User: Here are a target and an 86-residue minibinder designed against it.

The target, co-chaperonin GroES from Candidatus Saccharibacteria: MISPIKPMAHYVVAVKEKKPEKTASGIFLPESAQEKSEAAKVVAVGSAAKDVADGERVVYKNYAATTIKLDKEEYLIIKDEDILATIE

The starting design: NELEGMKRFLKGILEELHELAMKAPEEQRDRFRRMYRAARANINRAESPEEAKEQALEYIESLLRYSEDPRFRAVLEEKYEFIQQQ

Predicted complex (target, then binder):
Amino acid sequence: MISPIKPMAHYVVAVKEKKPEKTASGIFLPESAQEKSEAAKVVAVGSAAKDVADGERVVYKNYAATTIKLDKEEYLIIKDEDILATIE
Amino acid sequence: NELEGMKRFLKGILEELHELAMKAPEEQRDRFRRMYRAARANINRAESPEEAKEQALEYIESLLRYSEDPRFRAVLEEKYEFIQQQ
């Protein structure tokens, strides 16, 4: 998916990834916990945001993302310094 | 099986495009390596042929975002259309 949002130099745009409805032990997760996932897939990267690239899955600080809705899609705008890790 | 066959087919195309992407200026190469690695991982994670195709198309779209060479862009557009038809 190409992002309609061009992030400023030290920002990235991402989309939330759905967590499984169950833990590894098979217990259902409540929907509210799933919606507060700290994982996202990067769809655009600002010109100075290093250590992250399009397509990578990232973990970011809780409450560090700004959410914006465009064309019925939700996007997260995250400062590169608030990205904690990539997941592969 | 059909899913694994699709994954191998798509990753072959991605590898060809990646080799072309590595002809870019040095400052873009680390970005393109990470994009390629991510795209392969996303394809491997896919649970259907349609999902795998979507991941490959997203990779091509991302390359188009950063690529200014018209010859490379033409190859990217050709592969995009080819994958859509699979």
């Amino acid at each position: 998916m190409i992002s309609p949002i061009k992030p400023m130099a030290h920002y990235v745009v991402a989309v939330k990834e759905k967590k499984p409805e169950k833990t590894a032990s098979g217990i259902f997760l409540p929907e509210s916990a799933q919606e507060k996932s700290e994982a996202a897939k990067v769809v655009a990267v600002g010109s100075a945001a290093k250590d992250v690239a399009d397509g990578e899955r990232v973990v970011y600080k809780n409450y560090a993302a700004t959410t914006i809705k465009l064309d019925k899609e939700e996007y997260l705008i995250i400062k590169d310094e608030d990205i904690l890790a990539t997941i592969e | 099986n059909e899913l694994e066959g699709m994954k191998r087919f798509l990753k072959g195309i991605l590898e060809e495009l990646h080799e072309l992407a590595m002809k870019a200026p040095e400052e873009q190469r680390d970005r393109f390596r990470r994009m390629y690695r991510a795209a392969r991982a996303n394809i491997n994670r896919a649970e259907s042929p349609e999902e795998a195709k979507e991941q490959a198309l997203e990779y091509i779209e991302s390359l188009l975002r950063y690529s200014e060479d018209p010859r490379f862009r033409a190859v990217l557009e050709e592969k995009y259309e080819f994958i859509q038809q699979q």

How does the binder sit?

Expert: Its second and third helices lie against the target's strands and loops. Helix 2 meets the stretch from D51 to R57, along with E88, while helix 3 reaches M1, I2, K41 and D54. Every structure and outcome here comes from computer prediction, with nothing measured in a lab.

User: What happens with R to G at position 34 and E to A at position 61?

Expert: Binder R34, on helix 2, forms a salt bridge with target E56, hydrogen-bonds to the backbone of D51 and rests against D51, V52, A53 and E56. Binder E61, on helix 3, touches target I2. Predicted affinity decreases sharply, and the variant has no reliable placement. Glycine removes the side chain behind all those contacts and tends to destabilize helices, although the alanine may contribute too.

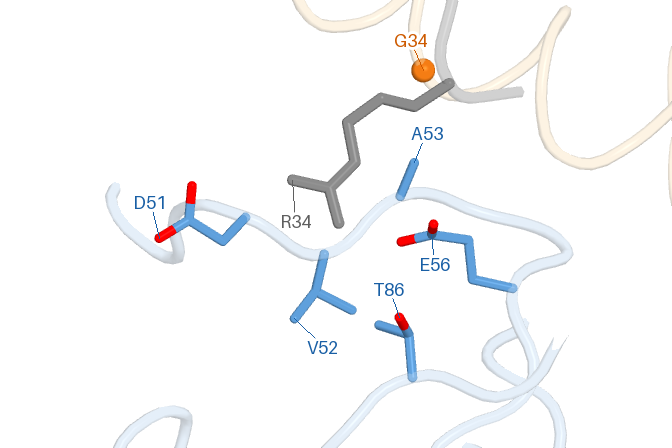
R to G at position 34 near target D51, V52, A53 and E56, with the old side chain gray, the new one orange and target residues blue. In every panel, a dashed line is a polar contact in that particular model; the discussion ignores those that don't recur across predictions.

User: And R to H at position 34 with M to H at position 35?

Expert: Beside the arginine's contacts, binder M35 only grazes target A53 and D54. The pair is predicted to diminish binding greatly, leaving the docking uncertain. Histidine is shorter than arginine and mostly uncharged, so it probably cannot replace the salt bridge to target E56.

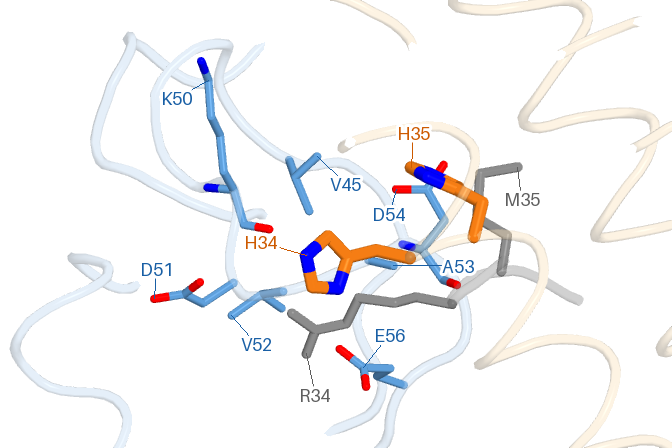
R to H at position 34 and M to H at position 35, near target D51, A53, D54 and E56.

User: What about A to K at position 41 and R to V at position 45?

Expert: Both are on helix 2. Binder A41 brushes target E88, and binder R45 leans on target R57, bringing like charges together. Predicted affinity is essentially unchanged, so the starting design remains the working design. The lysine lies against target E88, and the valine makes no lasting contact. Binder S62, R65 and Y66 gain hydrogen bonds to target D54, the V43 backbone and the V45 backbone, respectively. Why these additions and the relief of repulsion bring no benefit is unclear.

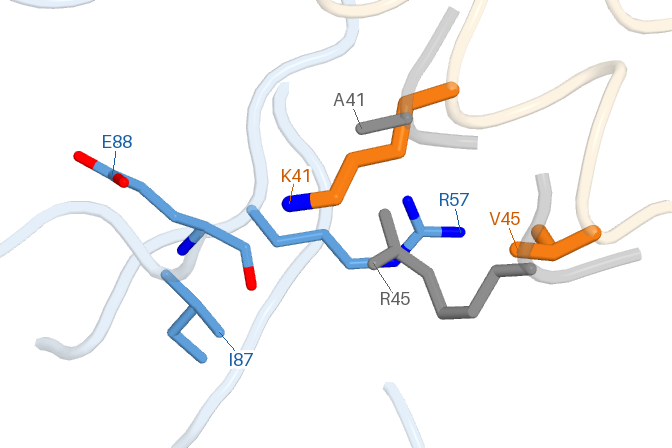
A to K at position 41 and R to V at position 45, near target R57 and E88.

User: How does R to L at position 34 do with Q to Y at position 55?

Expert: Binder R34 pairs with target E56, and binder Q55, on helix 3, hydrogen-bonds to target K41. Predicted affinity is much lower, with no dependable binding geometry. Leucine offers neither charge nor side-chain hydrogen bonds, and tyrosine may be too bulky for glutamine's place. Either could be responsible.

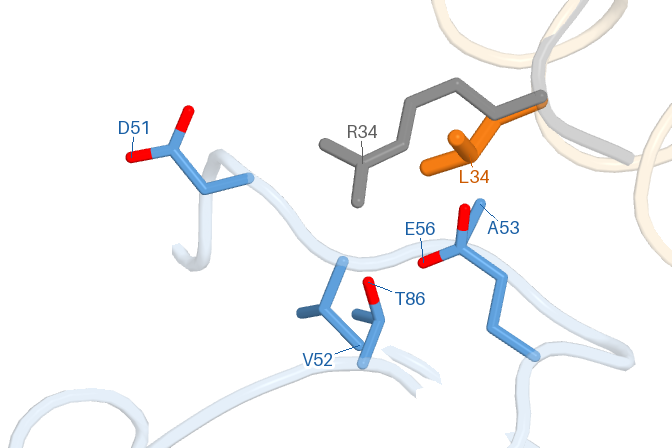
R to L at position 34, overlaid on the working design's pose, near target D51, V52, A53 and E56.

User: Suppose it is R to Q at position 34, plus S to N at position 62?

Expert: The arginine links target D51 and E56, while binder S62, on helix 3, sits against target D54. These substitutions are expected to reduce affinity severely, and the complex cannot be placed with confidence. Glutamine can donate hydrogen bonds, which suggests that polarity without arginine's charge and reach is insufficient, though the larger asparagine could also interfere.

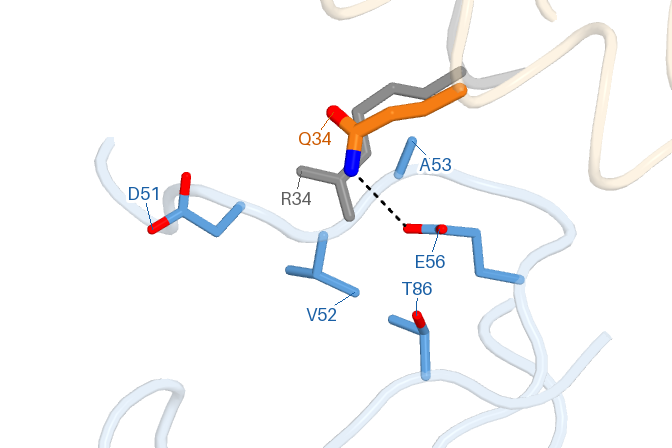
R to Q at position 34, near target D51, V52, A53 and E56.

User: What of E to D at position 61 and Y to H at position 66?

Expert: On helix 3, binder E61 touches target I2, and binder Y66 lies against target D54 and hydrogen-bonds to it. Predicted affinity increases greatly, and this becomes the working design. D61 still touches I2, and H66 keeps the hydrogen bond without the packing. Binder E54 now hydrogen-bonds to the backbone of target M1, and binder Y80 meets target I2. The smaller side chains may let the binder settle against the target's N-terminus, but their separate effects are unknown.

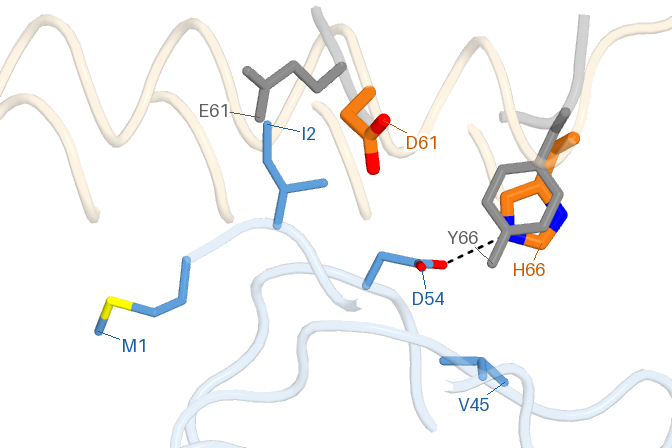
E to D at position 61 and Y to H at position 66, near target M1, I2, V45 and D54.

User: From there, what about R to S at position 34 and M to N at position 35?

Expert: Binder R34 still holds target D51 and E56, and binder M35 now rests on target D54. Predicted affinity decreases steeply, and no convincing pose emerges. Serine is probably too short to span the arginine's site, while asparagine gives up methionine's nonpolar surface and favors helices less.

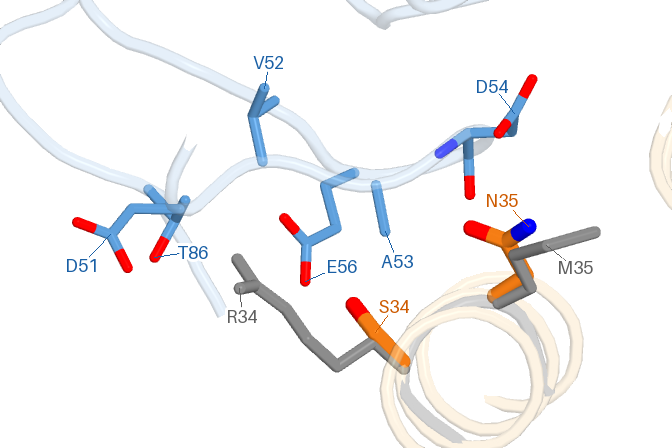
R to S at position 34 and M to N at position 35, overlaid on the working design's pose, near target D51, D54 and E56.

User: And R to K at position 31 together with N to S at position 42?

Expert: On helix 2, binder R31 only skims target A53, whereas binder N42 hydrogen-bonds to the backbone of target G55. The variant is predicted to diminish binding substantially. The lysine brushes target V45, A49, V52 and A53, and the serine makes only faint contact with target K41 and G55. Binder R34 loses its packing on target A53, and the contacts of binder E54 and Y80 with the N-terminus weaken. Serine likely falls short of the G55 backbone, letting the binder shift, although the lysine may play a part.

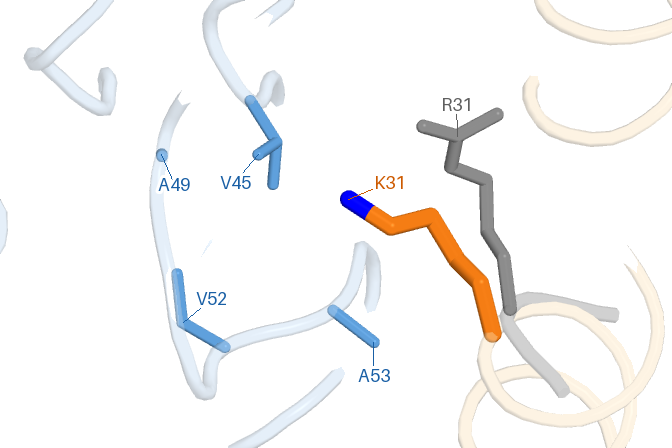
R to K at position 31, near target V45, A49, V52 and A53.

User: How about R to A at position 31 with R to H at position 34?

Expert: The first arginine is marginal to the interface, near target A53, and the second bridges to target E56. Predicted affinity is far lower, with the binder's position unresolved. Both variants with H34 fare alike despite different accompanying substitutions, which points toward position 34.

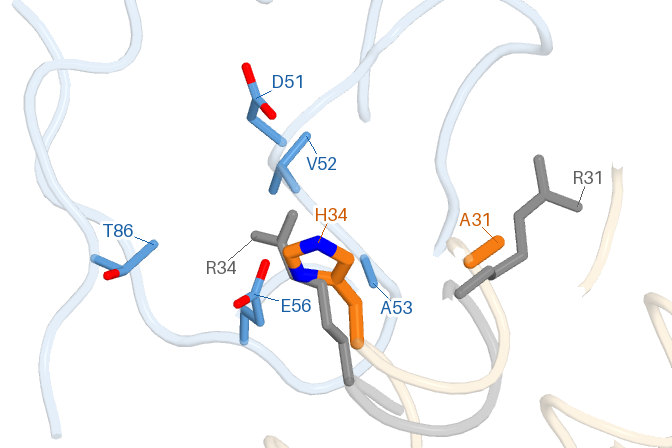
R to A at position 31 and R to H at position 34, near target D51, A53 and E56.

User: What do R to Y at position 34 and R to I at position 45 do?

Expert: Binder R34 lies across target D51, V52, A53 and E56. Binder R45, still beside target R57, hydrogen-bonds to the backbone of target E88 in this design. Together they are expected to reduce affinity heavily, and no trustworthy arrangement appears. An earlier variant tolerates valine at 45, so the likelier cause is tyrosine, a rigid, neutral ring replacing a flexible cation.

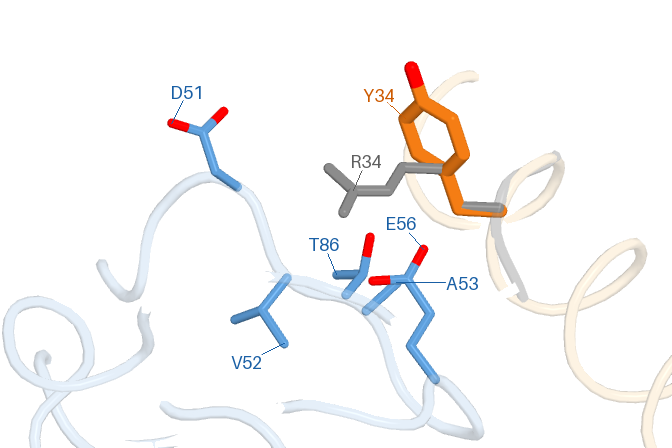
R to Y at position 34, overlaid on the working design's pose, near target D51, V52, A53 and E56.

User: What about E to L at position 54 and S to V at position 62?

Expert: Binder E54, on helix 3, touches target M1 and hydrogen-bonds to its backbone, and binder S62 sits against target D54. There is a large decrease in predicted affinity. The leucine finds no steady partner, while the valine still meets target D54. Binder M35 loses target D54, and binder Y80 loses I2. Losing the hydrogen bond to M1 plausibly loosens that end, and a branched nonpolar group may suit an aspartate neighbor poorly.

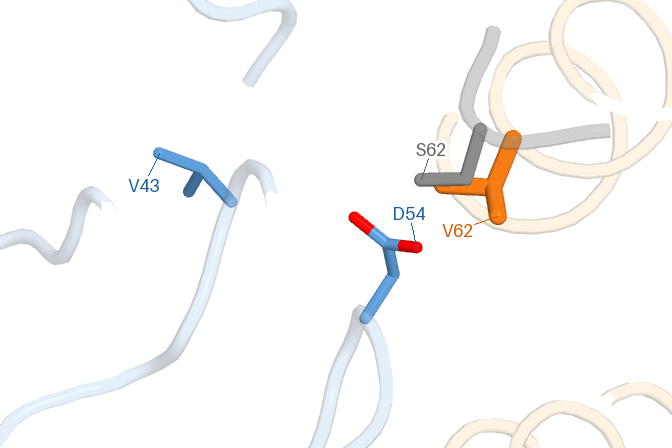
S to V at position 62, near target V43 and D54.

User: And D to E at position 61 with P to E at position 70?

Expert: Binder D61 touches target I2, while binder P70, on helix 4, has no persistent target contact. Predicted affinity is lower. E61 still reaches I2 and E70 stays clear of the target, but binder E54 loses its hydrogen bond to target M1, and binder Y80 leaves I2. Those very contacts arrive with D61, suggesting that the shorter acid permits them, though removing proline could also move helix 4.

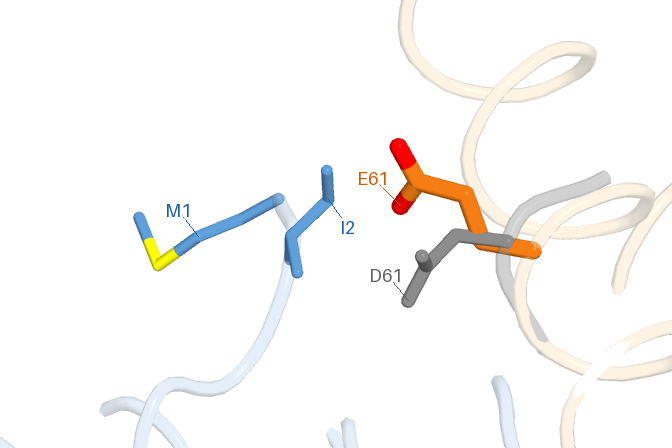
D to E at position 61, near target M1 and I2.

User: How does R to Y at position 34 fare with E to R at position 58?

Expert: Binder R34 pairs with target E56. Binder E58, on helix 3, forms a salt bridge with target K41, touches M1 and hydrogen-bonds to its backbone. The change is predicted to diminish binding drastically, and the pose is undetermined. Both salt bridges lose their charge pairing, and an arginine at 58 would probably repel target K41.

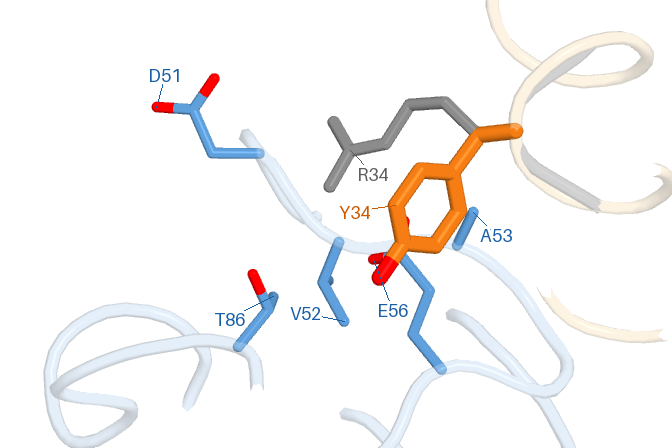
R to Y at position 34, overlaid on the working design's pose, near target D51, A53 and E56.

User: What happens with A to V at position 38 and R to I at position 65?

Expert: Binder A38, on helix 2, nestles against target G55 and E56, and binder R65, on helix 3, just reaches target A44. Predicted affinity decreases a great deal, without a credible docked structure. Valine may be too wide for such a close approach to the target's backbone, while isoleucine removes a positive charge facing a rather acidic surface.

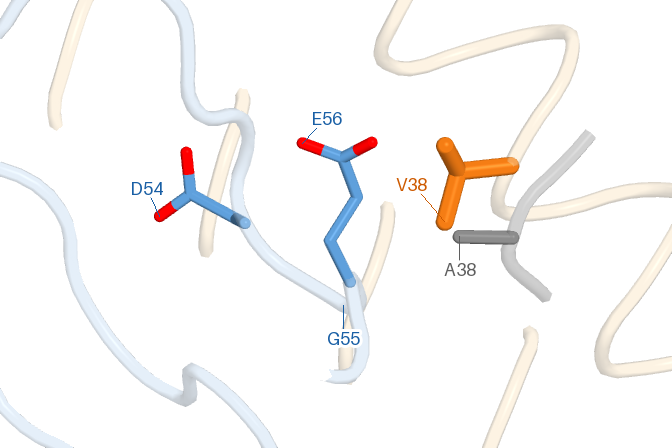
A to V at position 38, near target D54, G55 and E56.

User: And R to Y at position 34 with M to H at position 35?

Expert: These binder neighbors contact target D51 through E56, with the methionine on D54. The combination is expected to reduce affinity strongly, leaving the binding mode in doubt. As in the other tyrosine variants, the missing arginine is the likeliest explanation, though histidine may add to it.

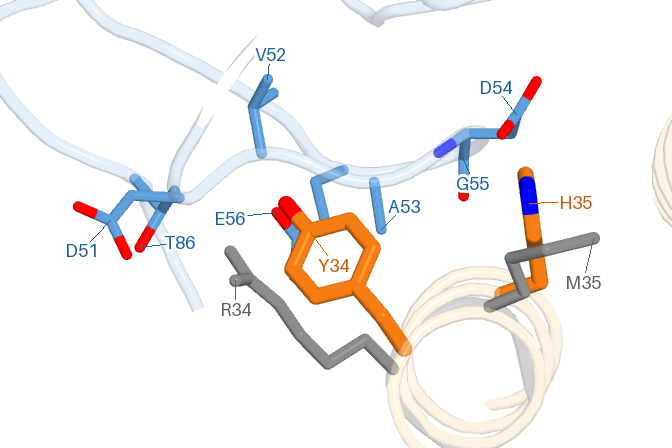
R to Y at position 34 and M to H at position 35, overlaid on the working design's pose, near target D51, D54 and E56.

User: What about H to W at position 66 and Y to F at position 80?

Expert: Binder H66 hydrogen-bonds to target D54, and binder Y80, on helix 4, rests on target I2. This is predicted to boost binding, and both substitutions are kept. W66 retains the hydrogen bond and also covers target V45 and S47. F80 stays on I2, while binder R34 stops packing against target D51 but still bonds to its backbone. Tryptophan probably helps by combining a donor with a broader ring, and phenylalanine may suit the nonpolar isoleucine.

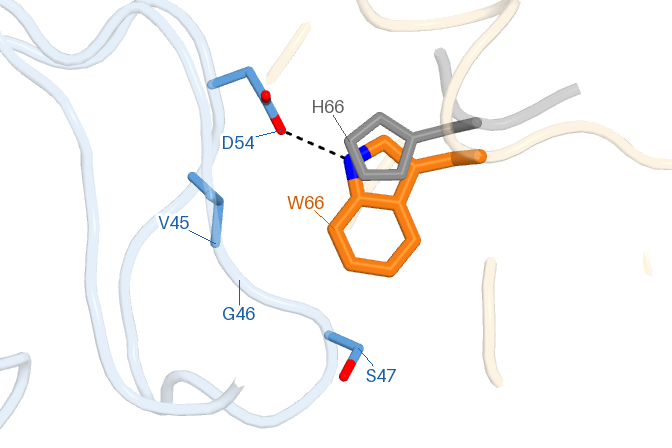
H to W at position 66, near target V45, G46, S47 and D54.

User: Which design is best overall?

Expert: That one, carrying D61, W66 and F80. Its predicted affinity is far higher than the starting design's, and its interface is modelled with confidence.

Its sequence: NELEGMKRFLKGILEELHELAMKAPEEQRDRFRRMYRAARANINRAESPEEAKEQALEYIDSLLRWSEDPRFRAVLEEKFEFIQQQ

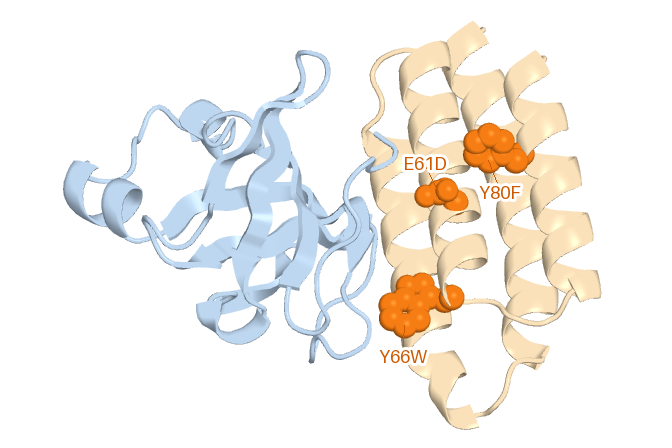
The whole final complex, with the target pale blue, the binder pale orange and side chains that differ from the start as orange spheres.

User: So what does this target want from a binder?

Expert: On binder helix 2, the predictions favor arginine at 34 for target E56 and the D51 backbone, a small alanine at 38, and asparagine at 42 for the G55 backbone. Facing target M1, I2 and K41, they favor glutamates at binder positions 54 and 58, glutamine at 55, the short aspartate at 61 and an aromatic ring at 80. Around target D54, they favor a small serine at 62, arginine at 65, which forms a salt bridge with it in the final design, and a hydrogen-bonding ring at 66, with tryptophan also reaching target V45.

They argue most consistently against replacing binder R34, and more tentatively against branching at 38, shortening 42, a nonpolar 54 or a positive 58. Positions 41 and 45 appear more tolerant. Since every substitution comes paired with another, each preference remains an inference.